# Reading a nanobody interface on an ASCH domain protein

The target is an ASCH domain-containing protein from Floricoccus, or possibly one domain of it. The binding site spans helices, strands and loops, with glutamates lying among aromatic and other nonpolar side chains.

Target sequence: MTLILFILNIRNIHALYGLPDELVKLVVEGKKWATSSYHPAYLYENEELPTNKDVNLITDGAGNPIVIAINTYVIIQPYKEVDEKIAQAEGEGDLSLGYWRSVHQAFFENIAREMGTKFSEDDLVVTEYFKVLKVL

Starting nanobody (VHH), 118 residues: QVQLQESGGGLVQAGGSLRLSCAGSGRFFLGYRVAWFRQAPGKEREFVSSISRVGGTPVYRDSVKGRFTIARDNAANAVYLQMNSLKPEDTAVYYCAARSLRYMTTYWGQGTQVTVSS

Predicted complex (target, then binder):
């Protein structure tokens, strides 16, 4: 099934985004069921925030469509309030909050620099919990 | 797939100008933020400029403000970096990068050499 035909069959795709190959594999294997993003970047890009029931197309690092997922819960909170439950749901590394923070602080600092701002632990983080509807 | 190709690099004397192009392929290019980075020999890759997919205010590193201008042309599926008043310190390989909001998935071009002689 070509990408165009697939999109025509799923008319309510909210967003398309890529994950590194290793992380998208974790989604396929059921080991990753949440993703976090930097709330100030939504304002910079003038993008709508994600909501419950959003259906998203997830690609691998090369942009190939891999997974159709639906958001089950969205939490927006300060970075400093992110806890171990979110780290476990993201499926990365040893699943610890310490590992999660090392990766995401670097990620958010890079985004902030590109936006001409400075990362703060008080900045809001958007975490989307999701489940897989279809592996492509 | 998102693929990026830089062009427009070359040798130029100090005070001169170059216009770099970042051509994207695939329909998803328009959905990404685009940034320019540069890397001089023996140095770390550094941020130069970025432009959002929706045309927000461009961002520039301090050392290039007023000299470089980033622009986006959706009809051409391309992003440009106009570099004026070039200095020898601007000598580097310039890379364009496309990034997503949900994760730092970076699609890098191959790079284009810019050399500024005194």
């Amino acid at each position: 099934m070509t990408l165009i035909l697939f999109i025509l069959n799923i008319r309510n795709i909210h967003a398309l985004y890529g994950l590194p190959d290793e992380l998208v594999k974790l989604v396929v294997e059921g080991k990753k069921w949440a993703t976090s993003s930097y709330h100030p970047a939504y304002l910079y890009e003038n993008e709508e925030l994600p909501t419950n029931k959003d259906v998203n197309l997830i690609t691998d690092g090369a942009g190939n469509p891999i997974v159709i997922a639906i958001n089950t819960y969205v939490i927006i909170q300060p970075y400093k309030e992110v806890d171990e439950k979110i780290a476990q749901a993201e499926g990365e590394g040893d699943l610890s909050l310490g590992y999660w923070r090392s990766v995401h602080q670097a990620f958010f600092e890079n985004i902030a620099r590109e936006m001409g701002t400075k990362f703060s632990e008080d900045d809001l983080v958007v975490t989307e919990y999701f489940k897989v509807l279809k592996v492509l | 797939q998102v693929q990026l190709q830089e062009s427009g690099g070359g040798l130029v004397q100090a005070g001169g100008s170059l216009r770099l192009s970042c051509a994207g392929s695939g329909r998803f290019f328009l959905g990404y933020r685009v940034a320019w980075f540069r890397q001089a020999p023996g140095k770390e890759r550094e941020f130069v400029s970025s432009i959002s997919r929706v045309g927000g205010t461009p961002v520039y590193r301090d050392s290039v403000k007023g000299r470089f201008t980033i622009a986006r042309d959706n009809a051409a599926n391309a992003v440009y970096l106009q570099m004026n008043s070039l200095k020898p310190e601007d000598t580097a390989v310039y890379y364009c990068a496309a990034r997503s909001l949900r994760y730092m998935t970076t699609y890098w071009g191959q790079g284009t050499q810019v050399t500024v002689s005194s």

All structures and changes in binding described here come from a computer model's assessment of the interface, and none is a laboratory measurement. Numbering runs sequentially along each chain, without an antibody scheme. Every trial mutates the running best nanobody, initially the starting design.

## The binding loops together

In trial 1, what follows from R33L in CDR1 with Y103F and M104N in CDR3?

Result: The variant ranks far worse. Originally, binder Arg33 forms salt bridges with target Glu45 and Glu114, binder Tyr103 lies against target Leu19, Pro20 and Leu23, and binder Met104 meets target Phe107. The mutations remove a charge and a hydroxyl and make a greasy side chain polar. Any of these could matter, but the variant cannot be placed reliably on the target.

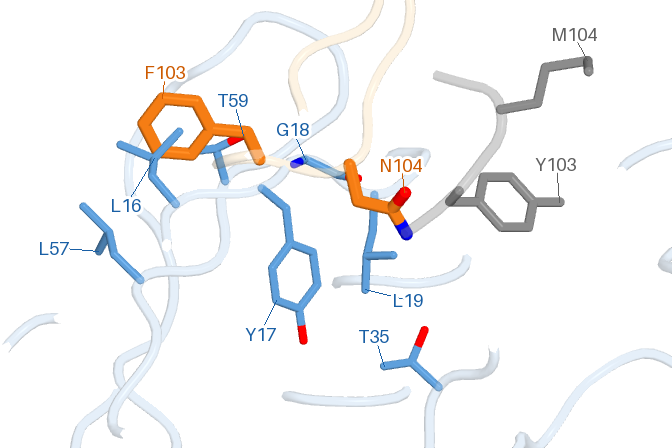
Y103F and M104N are overlaid on the earlier pose near target Tyr17, Gly18 and Leu19, with old side chains gray, new ones orange and target residues blue. These views use one predicted model apiece and draw its polar contacts as dashes; the discussion ignores those that don't recur across predictions.

How does trial 2 fare, pairing R33Q with I51F in CDR2?

Result: Predicted binding is weaker. Glutamine can hydrogen bond but lacks arginine's charge for the target's glutamates, while phenylalanine adds bulk where binder Ile51 only grazes target Tyr44. The new pose is uncertain, so both explanations are tentative.

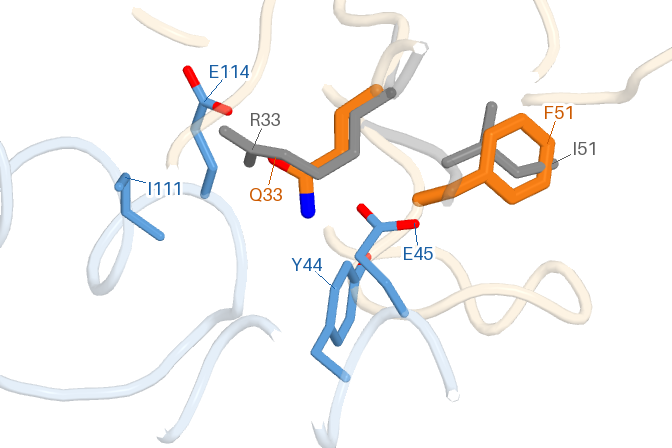
R33Q and I51F are overlaid on the earlier pose near target Tyr44, Glu45 and Glu114.

What about trial 3, with F28S in CDR1 and R53H and V59F in CDR2?

Result: It ranks worse. Beforehand, binder Phe28 touches target Leu16, the backbone of binder Arg53 hydrogen bonds to target Glu45, and binder Val59 rests against target Tyr44, Glu114 and Met115. Serine may give up useful nonpolar surface, but without a dependable pose the cause stays open.

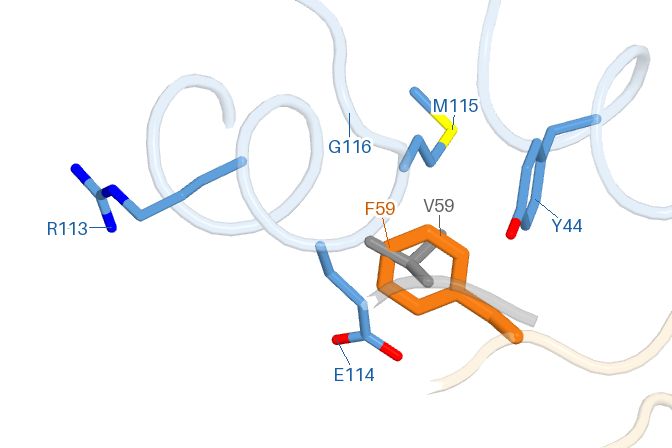
V59F is shown with target Tyr44, Glu114 and Met115.

## Nonpolar contacts with the helices

Does V59L alone, in trial 4, make a difference?

Result: Predicted binding is about the same, and the starting design remains the running best. The longer leucine keeps only target Tyr44 among valine's partners, and binder Thr105 loses its hydrogen bond to the backbone of target Gly18. These lost contacts appear dispensable here.

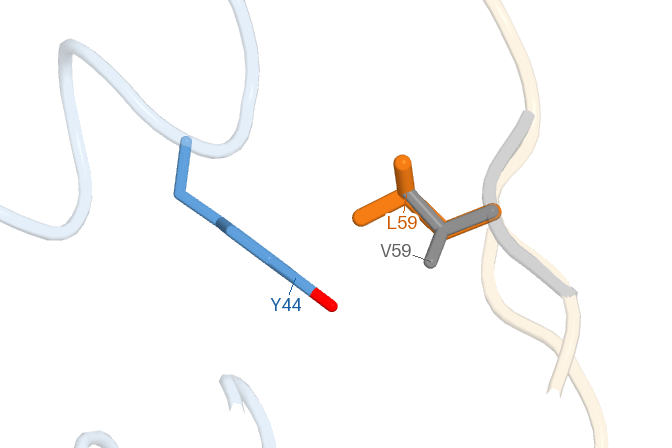
V59L appears beside target Tyr44, with the old binder overlaid on the new pose.

What does M104P do to CDR3 in trial 5?

Result: It is predicted to stabilize the complex and joins the running best. Proline contacts target Phe107 as methionine does. Elsewhere, binder Arg53 gains a hydrogen bond to the backbone of target His14, while binder Thr105 loses its bond to target Gly18. Because proline restricts the backbone, it may hold the loop in a useful shape while still offering the aromatic ring a nonpolar face.

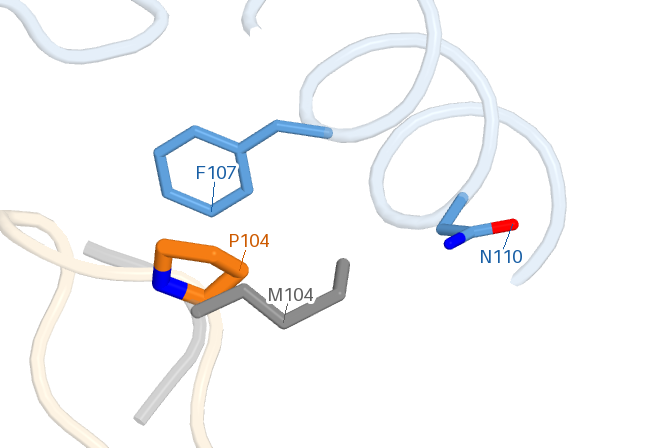
M104P is shown with target Phe107 and Asn110.

## CDR3 arginines and the CDR2 loop

In trial 6, how do R53K in CDR2 and R102T in CDR3 affect the complex?

Result: They are predicted to destabilize it. Binder Lys53 trades hydrogen bonds to the backbone of target Ile13 and His14 for a salt bridge with Glu47. Binder Arg102 reaches the target's strands, lying on Tyr17, bonding through its own backbone to Thr35 and pairing with Glu128. Threonine instead meets target Ser37, Ala41, Tyr42 and Glu47, and binder Tyr103 leaves target Leu19. Losing the Glu128 salt bridge is a plausible cost, though the mutations are not separated.

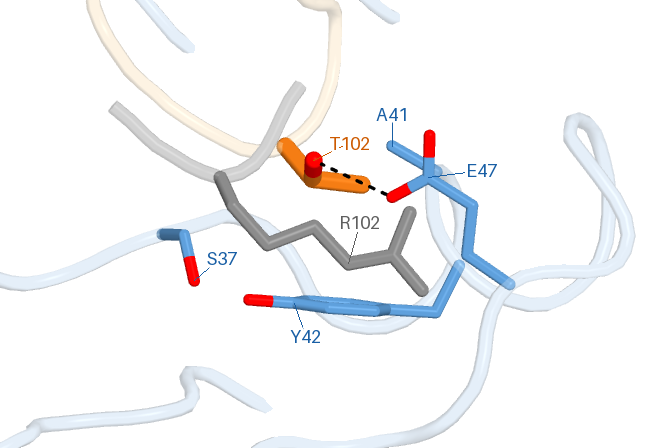
R102T appears with target Ser37, Ala41, Tyr42 and Glu47, with the old binder overlaid on the new pose.

Where does trial 7 land, with R53Y, R99G and R102I?

Result: It is inferior by the score. In a shifted pose, binder Tyr53 bonds to the backbone of target His14 and Ala15, and binder Ile102 moves to target Ala41, Tyr42 and Glu47. Glycine forfeits binder Arg99's salt bridges with target Glu45 and Glu114. A new bridge from framework Arg45 to target Glu114 apparently cannot offset so much lost charge.

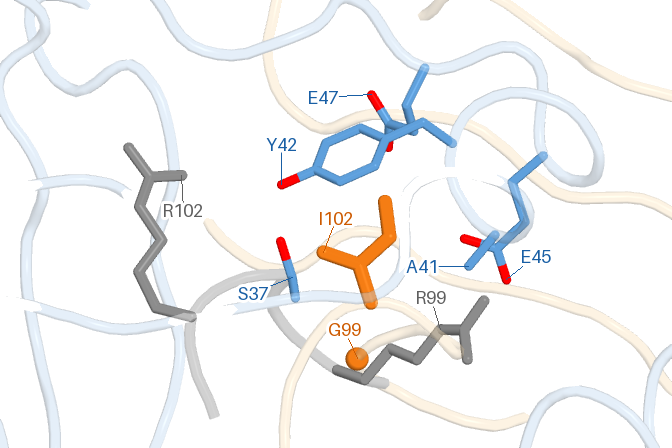
R102I and R99G appear near target Tyr42, Glu45 and Glu47, with the old binder overlaid on the new pose.

And trial 8, combining T57Y in CDR2 with R99K and R102F?

Result: Predicted binding is weaker. The pose moves, and binder position 57 goes from brushing target Asn46 to engaging Tyr44. Binder Lys99 keeps the salt bridge to target Glu114 but not Glu45. Binder Phe102 contacts target Tyr17 and Tyr42 yet cannot pair with Glu128, suggesting that added aromatic contact does not replace charge pairing.

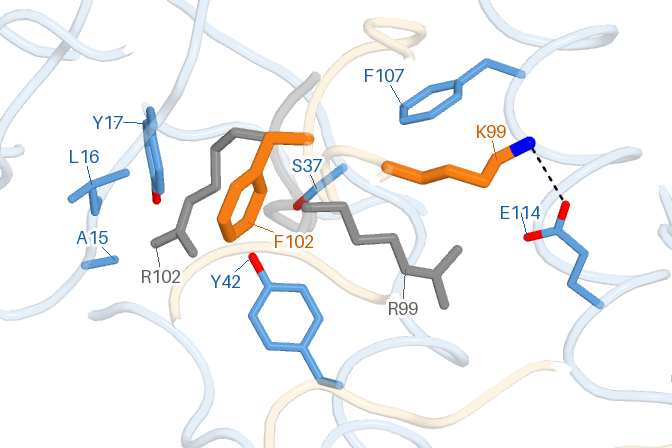
R102F and R99K are shown with target Tyr17, Tyr42 and Glu114.

What happens with V59Q and R102V in trial 9?

Result: The pair ranks worse. As the binder repositions, its Gln59 hydrogen bonds to target Tyr44, replacing valine's contact with Tyr44 and Glu45. Binder Val102 sits against target Ala41 and Tyr42. The missing Glu128 bridge is common to these Arg102 replacements, which implicates it without isolating it.

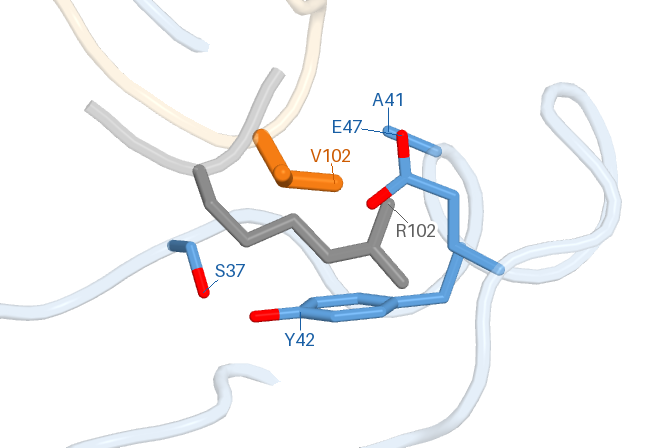
R102V appears near target Ala41 and Tyr42, with the old binder overlaid on the new pose.

What if trial 10 adds an arginine to CDR3, through S100R?

Result: The mutation is predicted to destabilize the complex. Serine's contact with target Tyr17 gives way to contact with Gly18, including a hydrogen bond to its backbone. The pose changes, and binder Gln1 leaves target Ala62. Accommodating the long side chain may cost more in this setting than the bond returns.

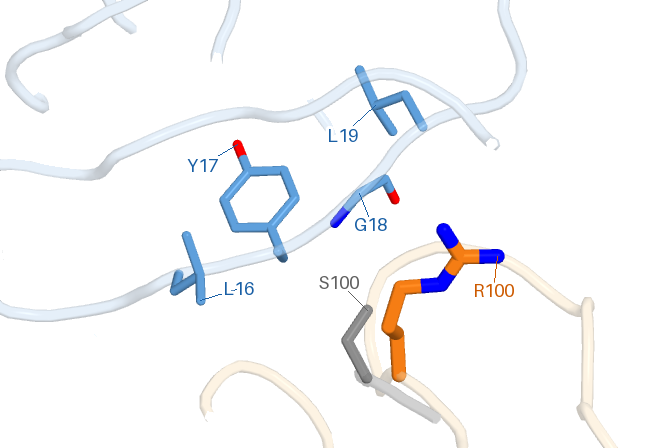
S100R is shown with target Leu16, Tyr17, Gly18 and Leu19.

## The CDR1 side chains

How does R33H perform on its own in trial 11?

Result: It is inferior by the score. In the running best, binder Arg33 forms salt bridges with target Glu45 and Glu47. Histidine still touches and hydrogen bonds to Glu45, but it is shorter and mostly neutral, so this acidic patch probably prefers a full positive charge.

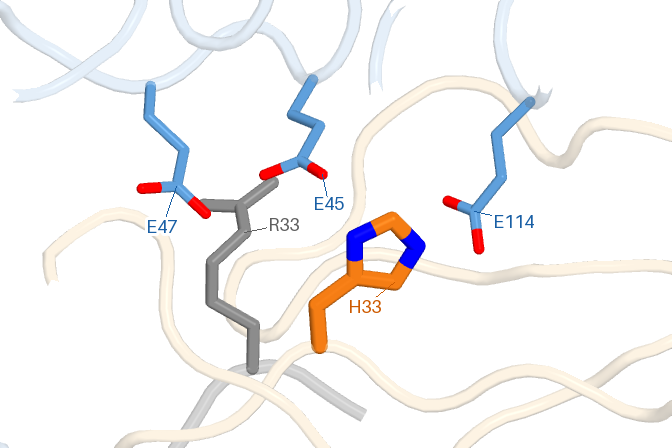
R33H is shown with target Glu45, Glu47 and Glu114.

What does the neighboring mutation Y32Q do in trial 12?

Result: Predicted binding is weaker. Binder Tyr32 lies against target Leu16 and hydrogen bonds to the backbone of Gly18, whereas glutamine only skims this stretch. Tyrosine seems to supply both the reach and the nonpolar surface needed.

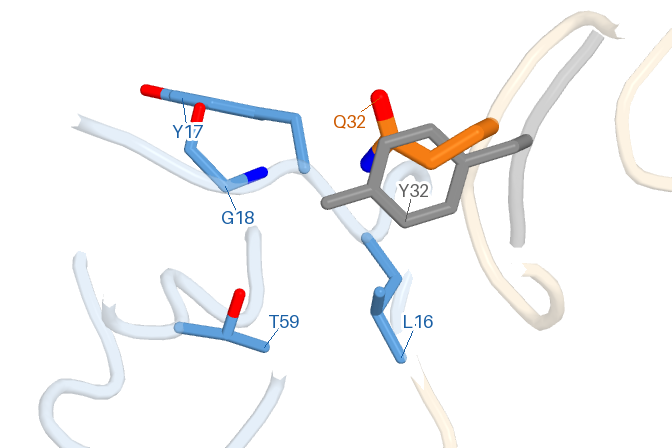
Y32Q is shown with target Leu16, Tyr17 and Gly18.

## CDR2 and CDR3 across the helices and strands

In trial 13, what comes of pairing R53K with L101F in CDR3?

Result: The variant ranks better, and both mutations enter the running best. Binder Lys53 again exchanges its bonds to the target backbone for a salt bridge with Glu47, and also contacts Glu45. Binder Phe101 retains leucine's partners, target Ala41, Tyr42 and Glu47, and adds Glu45. In the adjusted pose, binder Arg33 regains target Glu114. The broader ring may cover this helix better, though neither mutation is tested alone.

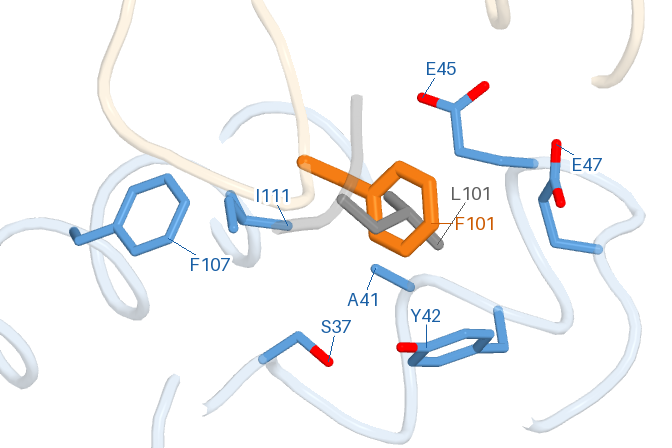
L101F is shown with target Ala41, Tyr42, Glu45 and Glu47.

What about trial 14, which combines P58T in CDR2 with V59F and S100R?

Result: Predicted binding is stronger, and all three are carried forward. Binder position 58 makes no lasting contact before or after. Binder position 59 switches from target Glu114, Met115 and Gly116 to Tyr44. Binder Arg100 hydrogen bonds to the backbone of target Gly61, whereas serine merely grazes Phe107. As the pose shifts, binder Arg33 loses its bridge to target Glu45 but settles against Tyr44 and Met115. V59F and S100R both appeared in poorer variants, so their value probably depends on the surrounding residues.

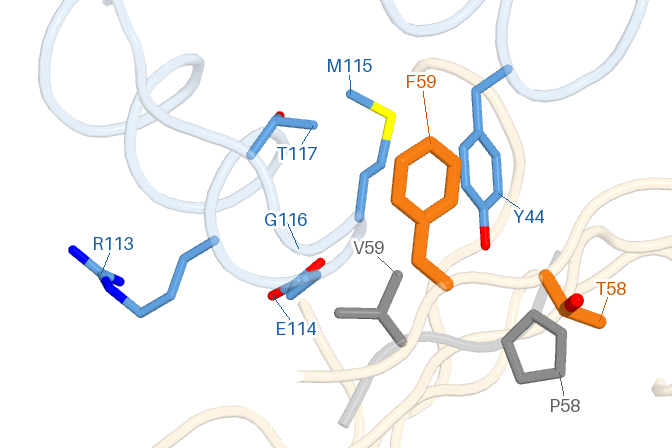
V59F and P58T are shown with target Tyr44, Glu114, Met115 and Gly116.

How does the complex respond to R102Y and Y103E in CDR3, in trial 15?

Result: Predicted binding is far weaker. In the running best, binder Arg102 engages target Tyr17, Tyr42 and Glu128, and binder Tyr103 covers target Gly18, Leu19, Pro20 and Gly61. Removing a positive charge and putting a negative one against a largely nonpolar patch could explain the drop, but the variant's pose is too uncertain to confirm this.

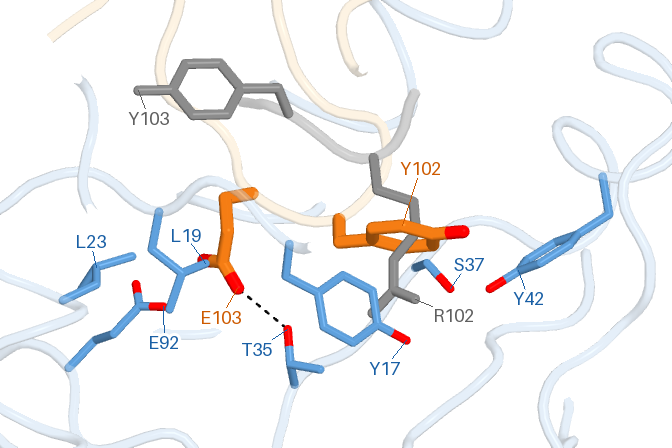
R102Y and Y103E are shown with target Tyr17, Leu19, Leu23 and Tyr42.

## The whole interface

The overall best design comes from trial 14. It carries R53K, P58T, V59F, S100R, L101F and M104P, ranks far better than the start, and has a confidently predicted interface.

Final sequence: QVQLQESGGGLVQAGGSLRLSCAGSGRFFLGYRVAWFRQAPGKEREFVSSISKVGGTTFYRDSVKGRFTIARDNAANAVYLQMNSLKPEDTAVYYCAARRFRYPTTYWGQGTQVTVSS

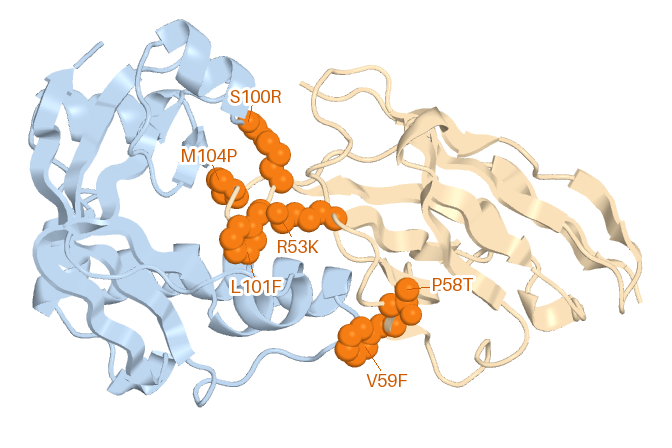
The final complex shows the target in pale blue and the binder in pale orange, with side chains that differ from the start as orange spheres.

What, then, does this target want? The predictions favor positive side chains facing its glutamates: binder Arg33 and Arg99 at target Glu114, binder Lys53 at target Glu47, and binder Arg102 at target Glu128. Around these they favor rings: binder Phe59 on target Tyr44, binder Phe101 on target Ala41 and Tyr42, and binder Tyr103 on target Leu19 and Pro20. Single mutations give the clearest support for binder Tyr32, Arg33 and Pro104, the last resting against target Phe107.

The predictions disfavor neutral replacements for binder Arg33 and glutamine at position 32. On the evidence of combined mutations, they also discourage replacing Arg102 or making position 103 acidic. Extra positive charge is no general remedy, since Arg100 is favored only alongside other changes.